Client: How does a helical minibinder cover exposed aromatic rings while accommodating the polar and charged groups around them? That is the problem at this site, formed largely by the strands of a DUF1905 domain-containing protein from Sphingomonadales.

The target is: MGGDVSLAETAWEHVGPIWLWRGEGKDGQLSSMSWHFLTIDGEVAEAIRVASSGYSAAWGSVYVEAGIGKTCWRTSVFPSKAIQGYMLPIKASVRKAEKLAEGDVITVRLTLSKGPSR

The starting binder is: MSKLKRKRTIRKGRAIVEAGKKKGLSPEEVFAHLLAVLMKEAAPEDQIEAIVIILDLIEEYENELAN

Folding the sequences together gives this model.
């Protein structure tokens, strides 16, 4: 049984806490400047970097299909030099469906995607 | 980023979304255009905020399509 996520060429699992990025919030009445993310680091981040060479969107982002619990959605992960890894945004509809909040430790499933299909 | 730069970035992003709507592009396709244009202009210290702006604009577009 292959429980090691580092060996999956097209699919990975990563476990970590949801964190909230907040911008400078005084202007929040005009727009929301916060988003929920999961940091992808370690071997899974390196596997994504290797597997996505030649597939990256602009700025080095990587198209993925993400899954948490019963909910799957298409999104991108964004590189972060500070952690030598990626940030996965978790949009509100997913958080509502899976009852997720800042600080929750979750398991995300990630599959490499080619991006927009036409 | 400064308040002025944020406003300019949002305005440019909305223009990209509107152009995509006219062409019938999906939120996923518009996302690719937003990345290509807005991340090229973002200074390193502004990059996460630019990503957040893009994510907000796409979520707004997705919500419009759902209703």
């Amino acid at each position: 049984m292959g429980g090691d996520v580092s060996l999956a060429e097209t699919a990975w699992e990563h476990v970590g806490p949801i964190w909230l990025w907040r911008g400078e919030g005084k202007d929040g009445q005009l727009s929301s400047m916060s988003w929920h993310f999961l940091t992808i680091d370690g071997e899974v981040a390196e596997a994504i970097r290797v597997a996505s060479s030649g597939y990256s969107a602009a700025w080095g982002s990587v198209y993925v299909e993400a899954g948490i619990g019963k909910t799957c959605w298409r999104t991108s992960v964004f590189p972060s030099k500070a952690i030598q890894g990626y940030m996965l945004p978790i949009k509100a509809s997913v958080r509502k469906a899976e009852k997720l909040a800042e600080g929750d430790v979750i398991t995300v499933r990630l599959t490499l995607s080619k991006g927009p299909s036409r | 980023m400064s308040k002025l730069k944020r406003k300019r970035t949002i305005r440019k992003g909305r223009a990209i979304v509107e152009a995509g709507k006219k062409k019938g592009l999906s939120p996923e396709e518009v996302f690719a255009h937003l990345l290509a244009v807005l991340m090229k202009e973002a200074a390193p210290e502004d990059q996460i905020e630019a990503i957040v702006i893009i994510l907000d604009l796409i979520e707004e577009y997705e919500n419009e399509l759902a209703n």

Consultant: Each side chain has to suit its neighbours in both shape and chemistry. All structures and binding changes here are computed predictions, not measurements.

Client: The binder's Ile48, in helix 3, rests against the target's Trp21 and Met87. Does Ile48 to Val tend to improve or spoil binding?

Consultant: It is predicted to do neither. Valine reaches both partners, so the extra carbon seems dispensable. The starting design stays.

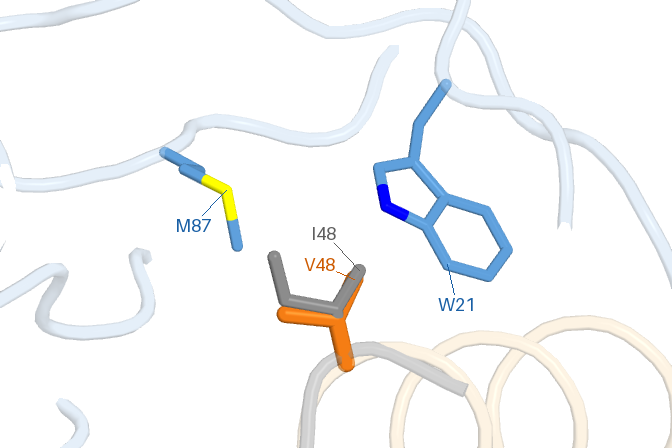
Ile48 to Val beside the target's Trp21 and Met87, with the old side chain gray, the new one orange and target residues blue. Here and below, any dashes link polar atoms that lie close in one sampled model; the discussion ignores those that don't recur across predictions.

Client: Glu59, in helix 3, lies against the target's Trp35. Does Glu59 to Asp make a weaker or stronger partner?

Consultant: Apparently neither, in the model. The shorter acid keeps both charge and contact, and is not adopted.

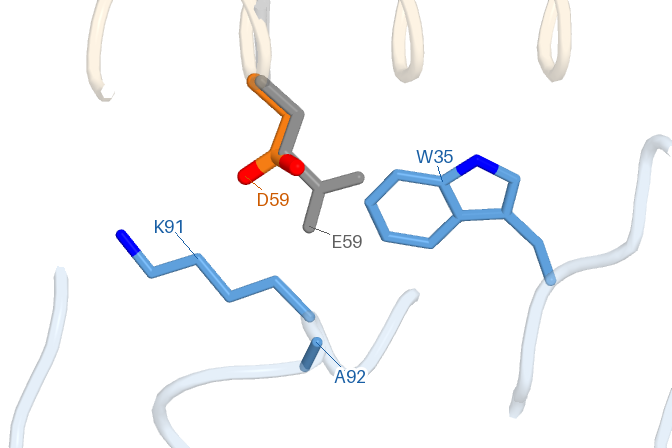
Glu59 to Asp near the target's Trp35, Lys91 and Ala92.

Client: Leu55, in helix 3, nestles among the target's Trp35, Phe37, Phe78 and Pro89. Is Leu55 to Tyr a gain or a loss?

Consultant: A large predicted loss. Tyrosine hydrogen-bonds to the target's Thr75 but leaves Phe37, and the binder's Ile51 and Glu59 each lose a tryptophan contact. The ring is probably too bulky here.

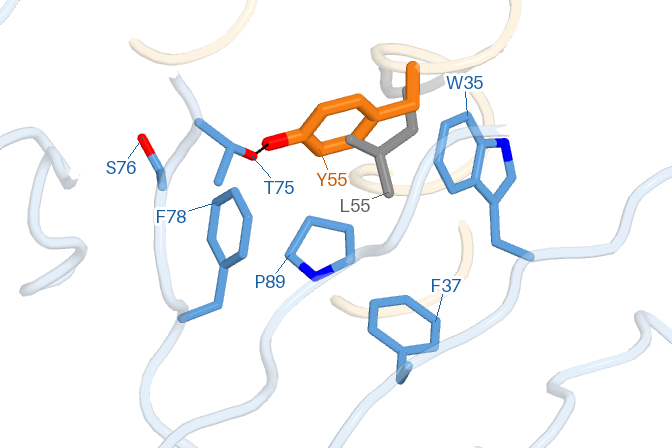
Leu55 to Tyr among the target's Trp35, Phe37, Thr75, Phe78 and Pro89.

Client: Glu29, in helix 2, touches the target's Pro116, and Gln47, in helix 3, its Trp59. Would Glu29 to Ile with Gln47 to Thr make a poorer binder?

Consultant: No, a better one by prediction, and both carry forward. Each keeps its partner, while new contacts include a salt bridge from the binder's Arg6 to the target's Glu24. Isoleucine may suit proline's nonpolar ring, but neither mutation can be credited alone.

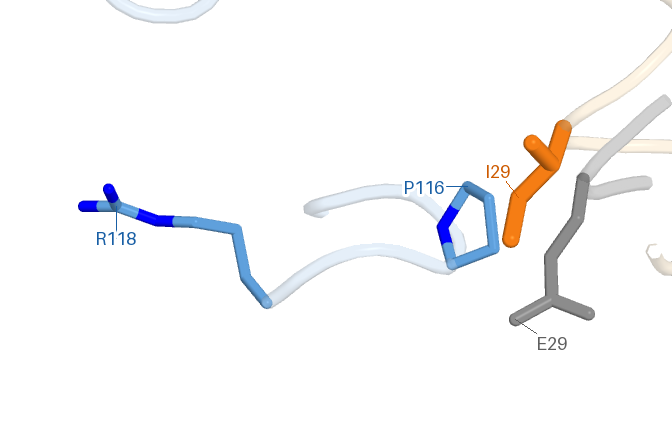
Glu29 to Ile beside the target's Pro116 and Arg118.

Client: Arg6, in helix 1, pairs with the target's Glu24 and Asp27, and Glu59 meets its Trp35. Is Arg6 to Lys with Glu59 to Lys an improvement or a regression over the best design so far?

Consultant: A large predicted regression. The model cannot place this variant reliably, so there are no contacts to explain why.

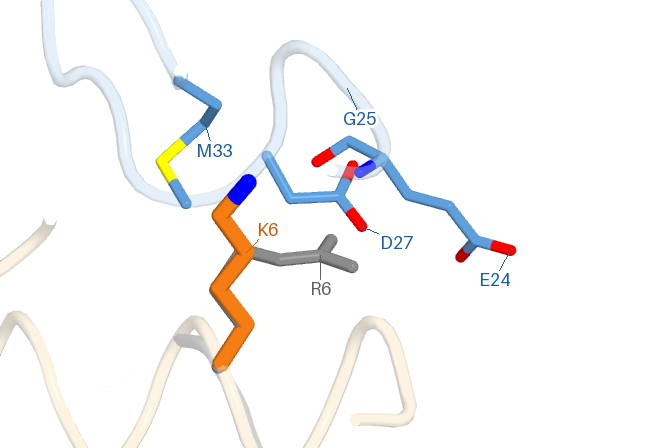
Arg6 to Lys, laid onto the earlier design's pose, near the target's Glu24 and Asp27.

Client: Met39, in helix 2, touches the target's Trp59, Ile48 touches its Trp21 and Met87, and Glu60, in helix 3, grazes its Leu30. Do Met39 to Val, Ile48 to Tyr and Glu60 to Phe together improve or spoil binding?

Consultant: They are expected to spoil it badly. Val39 and Tyr48 keep their partners, Phe60 finds no lasting one, and the binder's Arg6 loses its salt bridges. The altered sizes may shift the binder, though no single culprit is clear.

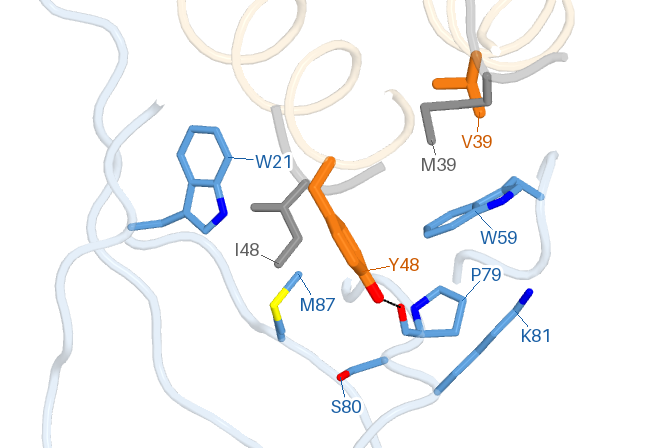
Ile48 to Tyr and Met39 to Val with the target's Trp21, Trp59 and Met87.

Client: Arg6 bridges to the target's Glu24 and Asp27, Thr47 touches its Trp59, and Asp56, in helix 3, meets its Leu30 and hydrogen-bonds to its Trp35. Do Arg6 to Ala, Thr47 to Gln and Asp56 to Leu make a weaker or stronger partner?

Consultant: Stronger, the prediction suggests, and all three carry forward. Ala6 touches the target's Leu30, Gln47 keeps Trp59, and Leu56 covers the target's Met33 and Trp35. Nonpolar packing may outweigh the lost polar bonds, but the mutations' effects cannot be separated.

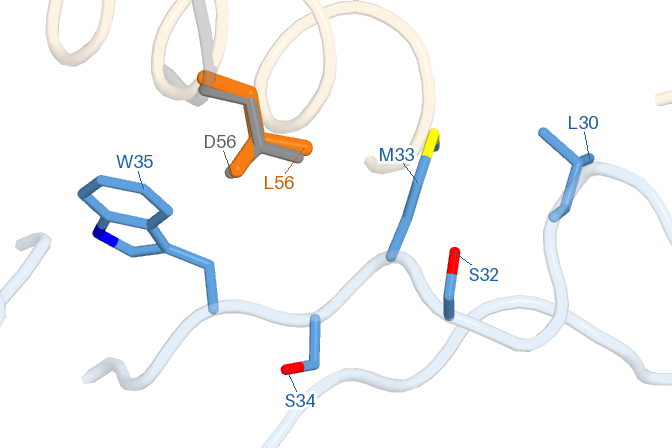
Asp56 to Leu beside the target's Leu30, Met33 and Trp35.

Client: Ala6 now touches the target's Leu30 and Gln47 its Trp59, while Ile16, in helix 1, has no regular partner. Are Ala6 to Arg, Ile16 to Leu and Gln47 to Arg a gain or a loss?

Consultant: A predicted wash, so none is kept. Arg6 reaches the target's Met33 and Glu24 backbone, Arg47 stays on its Trp59, and Leu16 remains unengaged. The added charges seem to bring no net benefit.

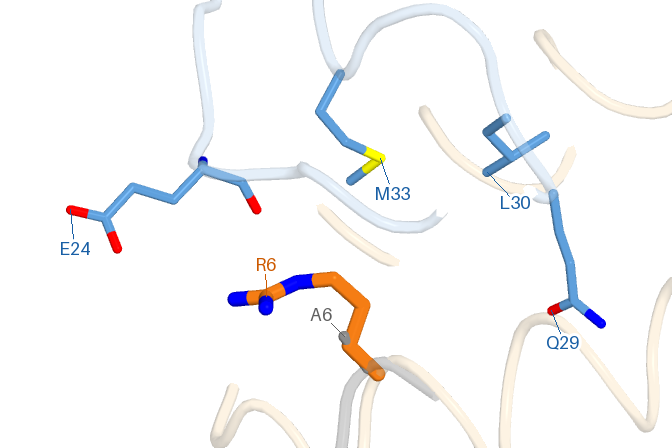
Ala6 to Arg near the target's Glu24, Leu30 and Met33.

Client: Glu28, in helix 2, forms a salt bridge with the target's Arg74 and touches its Pro116; the terminal Met1 has no stable contact. Would Met1 to Arg with Glu28 to Phe make a poorer binder?

Consultant: Yes, far poorer as modelled. Arg1 stays free, while Phe28 trades the salt bridge for packing around the target's Tyr63 and Arg74. The binder's Ser26 and Ile29 lose hold of the target's tail, which may matter, but either mutation could be responsible.

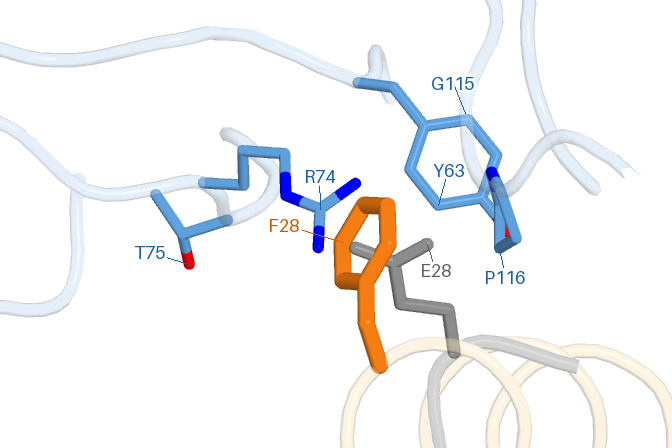
Glu28 to Phe among the target's Tyr63, Arg74 and Pro116.

Client: Phe31, in helix 2, leans on the target's Phe78. Is Phe31 to Gln an improvement or a regression?

Consultant: A predicted improvement, giving the best design so far. Glutamine hydrogen-bonds to the target's Ser76, suggesting that an amide suits this polar spot better than a ring does.

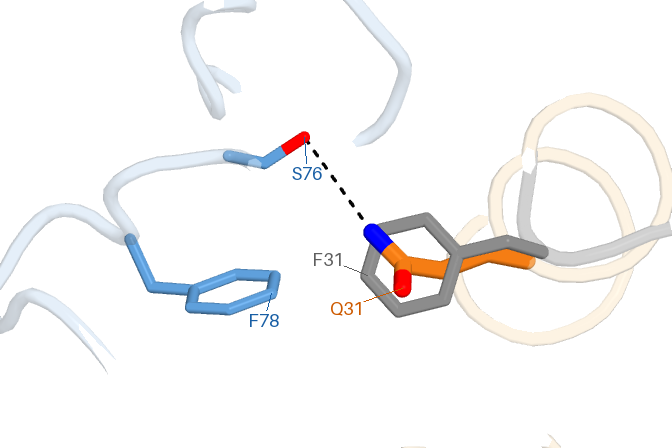
Phe31 to Gln beside the target's Ser76 and Phe78.

Client: Glu28 still engages the target's Arg74 and Pro116. Does Glu28 to Trp improve or spoil binding?

Consultant: Neither, by prediction, so glutamate stays. Tryptophan spreads over the target's Tyr63, Arg74, Thr75 and Pro116, perhaps making up for the salt bridge.

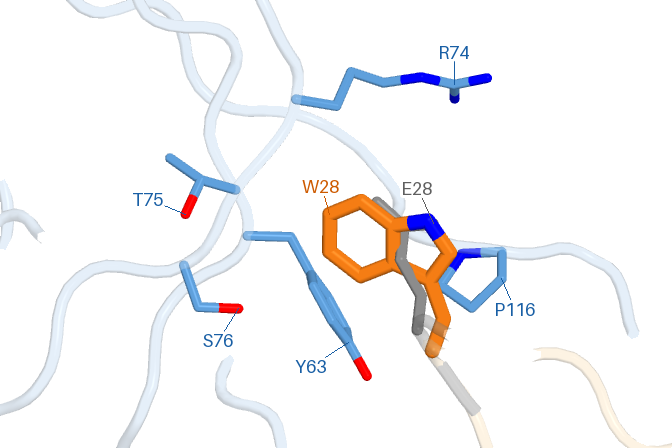
Glu28 to Trp among the target's Tyr63, Arg74, Thr75 and Pro116.

Client: In helix 2, Ile29 touches the target's Pro116 and Arg118, and Leu35 its Ala58 and Phe78. Ile51, in helix 3, touches its Trp59 and Phe78. Do Ile29 to Arg, Leu35 to Ala and Ile51 to Val make a weaker or stronger partner?

Consultant: Weaker, the model suggests. Arg29 bonds to the target's Ser117 backbone, but Ala35 loses the target's Ala58, and Val51 leaves its Trp59 for Phe37 and Met87. The smaller side chains may underfill the interface.

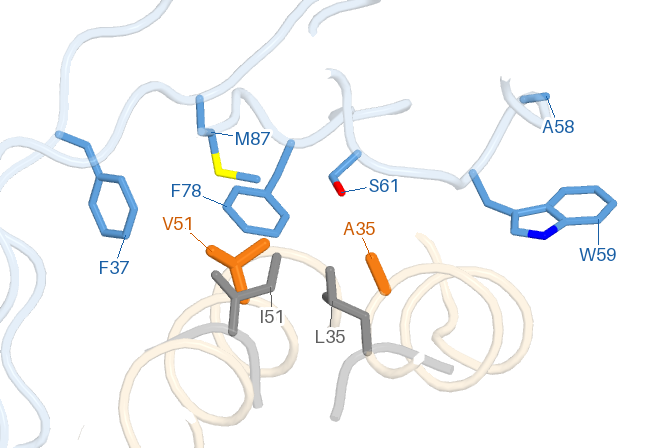
Ile51 to Val and Leu35 to Ala with the target's Phe37, Ala58, Trp59 and Phe78.

Client: Leu55 still sits among the target's Trp35, Phe37, Phe78 and Pro89. With Gln31 in the binder, is Leu55 to Tyr a gain or a loss?

Consultant: A computed loss. Tyrosine again exchanges the target's Phe37 for Thr75, and Gln31 loses its hydrogen bond. Crowding remains the likely cause.

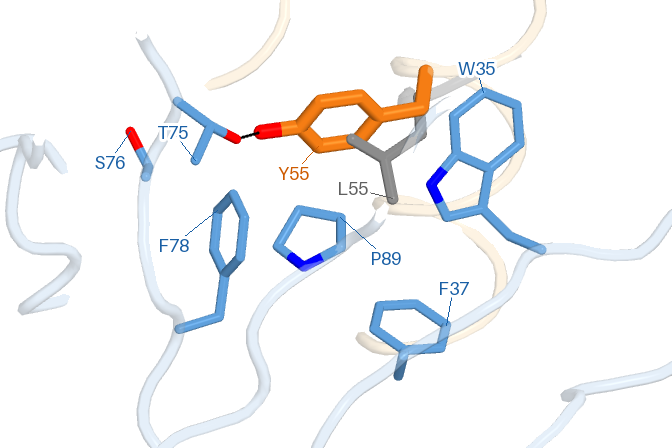
Leu55 to Tyr with the target's Trp35, Phe37, Thr75, Ser76 and Phe78.

Client: Gln31 bonds to the target's Ser76, neighbouring Ala32 skims its Ala58 and Tyr63, and Glu62, in helix 3, brushes its Lys91. Would Gln31 to Val, Ala32 to Val and Glu62 to Gln make a poorer binder?

Consultant: Yes, a much poorer one is predicted. Val31 and Gln62 hold no lasting contact, Val32 remains marginal, and the binder's Gln47 and Ile51 leave the target's Trp59. Losing the Ser76 bond plausibly contributes.

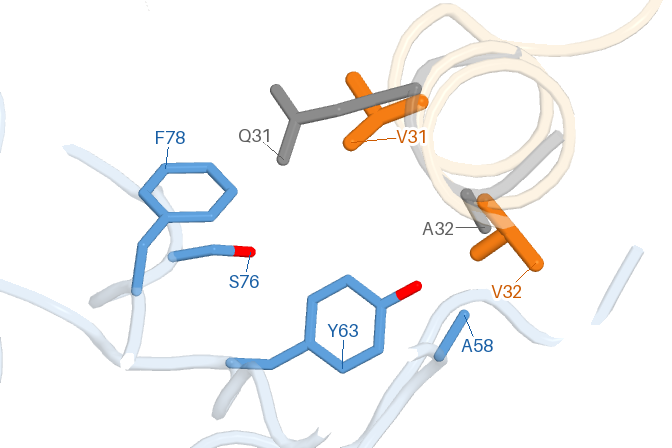
Ala32 to Val and Gln31 to Val near the target's Ala58, Tyr63, Ser76 and Phe78.

Client: Ile51 lies against the target's Trp59 and Phe78. Does Ile51 to Ala improve or spoil binding?

Consultant: It is expected to spoil it. Alanine still touches both rings, but Gln31 loses the target's Ser76 and Leu35 its Ala58. Isoleucine's bulk may help seat helix 2.

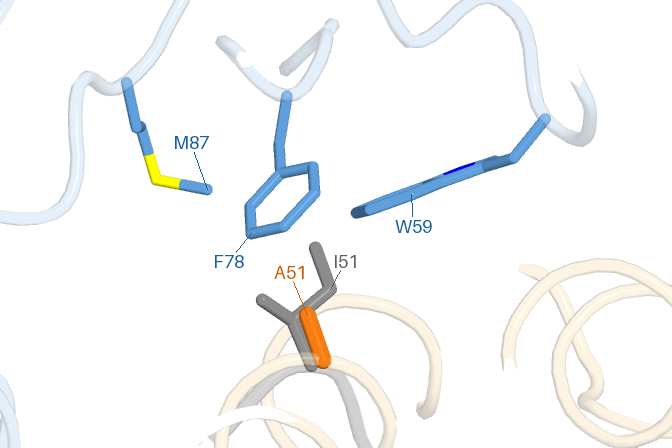
Ile51 to Ala beside the target's Trp59, Phe78 and Met87.

Client: Glu28 contacts the target's Arg74 and Pro116, and Ile48 its Trp21 and Met87. Does Glu28 to Pro with Ile48 to Gln make a weaker or stronger partner?

Consultant: Apparently neither, as computed, so both are dropped. Pro28 touches the target's Pro116 and Tyr63, with a backbone hydrogen bond to the latter, and Gln48 keeps its partners. Both positions seem tolerant.

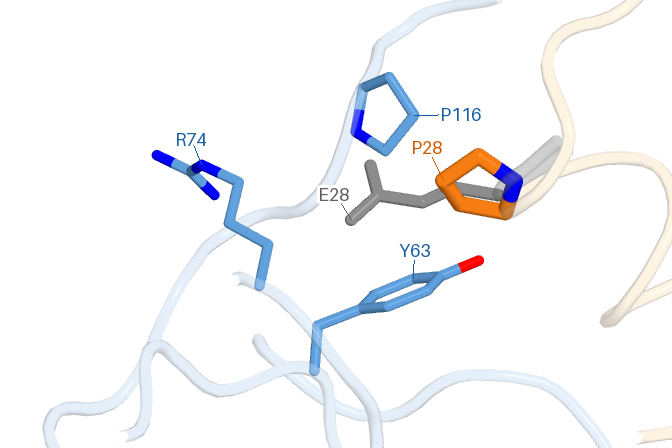
Glu28 to Pro near the target's Tyr63, Arg74 and Pro116.

Client: Ile48 remains on the target's Trp21 and Met87. Is Ile48 to Val an improvement or a regression over the best design so far?

Consultant: It is predicted to perform on par, probably because both contacts survive. Isoleucine stays.

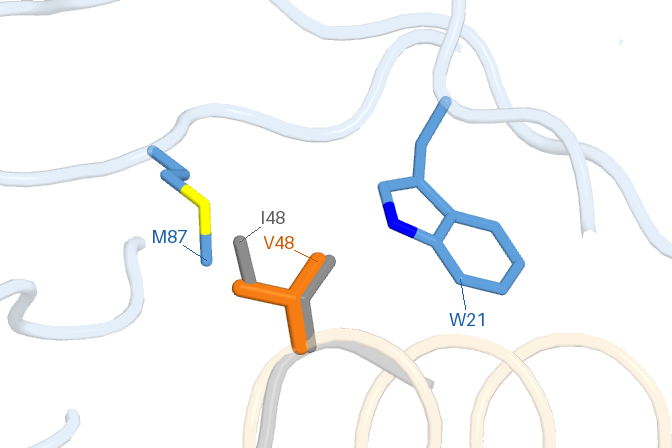
Ile48 to Val against the target's Trp21 and Met87.

Client: Which design ranks best overall?

Consultant: The one carrying Arg6 to Ala, Glu29 to Ile, Phe31 to Gln and Asp56 to Leu, with Gln47 restored. Its predicted binding is far better than the start's, and its interface is confidently modelled.

Its sequence is: MSKLKAKRTIRKGRAIVEAGKKKGLSPEIVQAHLLAVLMKEAAPEDQIEAIVIILLLIEEYENELAN

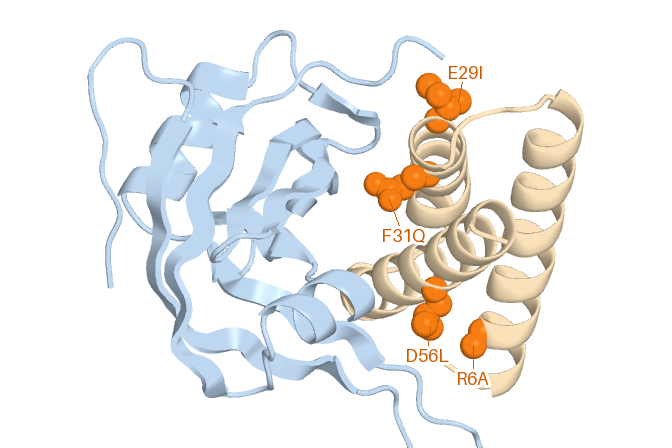
The whole final complex, target pale blue and binder pale orange, with side chains that differ from the start as orange spheres.

Client: What does this target want from a binder?

Consultant: The predictions favor aliphatic side chains along helix 3, with Ile51, Val52, Leu55 and Leu56 covering the target's Trp35, Phe37, Trp59 and Phe78, helped by Leu35 and Met39 from helix 2. Beside that patch, they favor Gln31 as a hydrogen-bond partner for the target's Ser76. The binder's nonpolar Ala6, Ile29 and Leu56 are supported only as parts of combined changes. Binder positions 28, 47 and 48 accept varied side chains, although variants containing Phe28 or Tyr48 fare badly. The predictions argue against tyrosine at binder position 55, alanine at 51, lysines at both 6 and 59, and combinations that shrink Leu35 and Ile51 or remove Gln31's amide.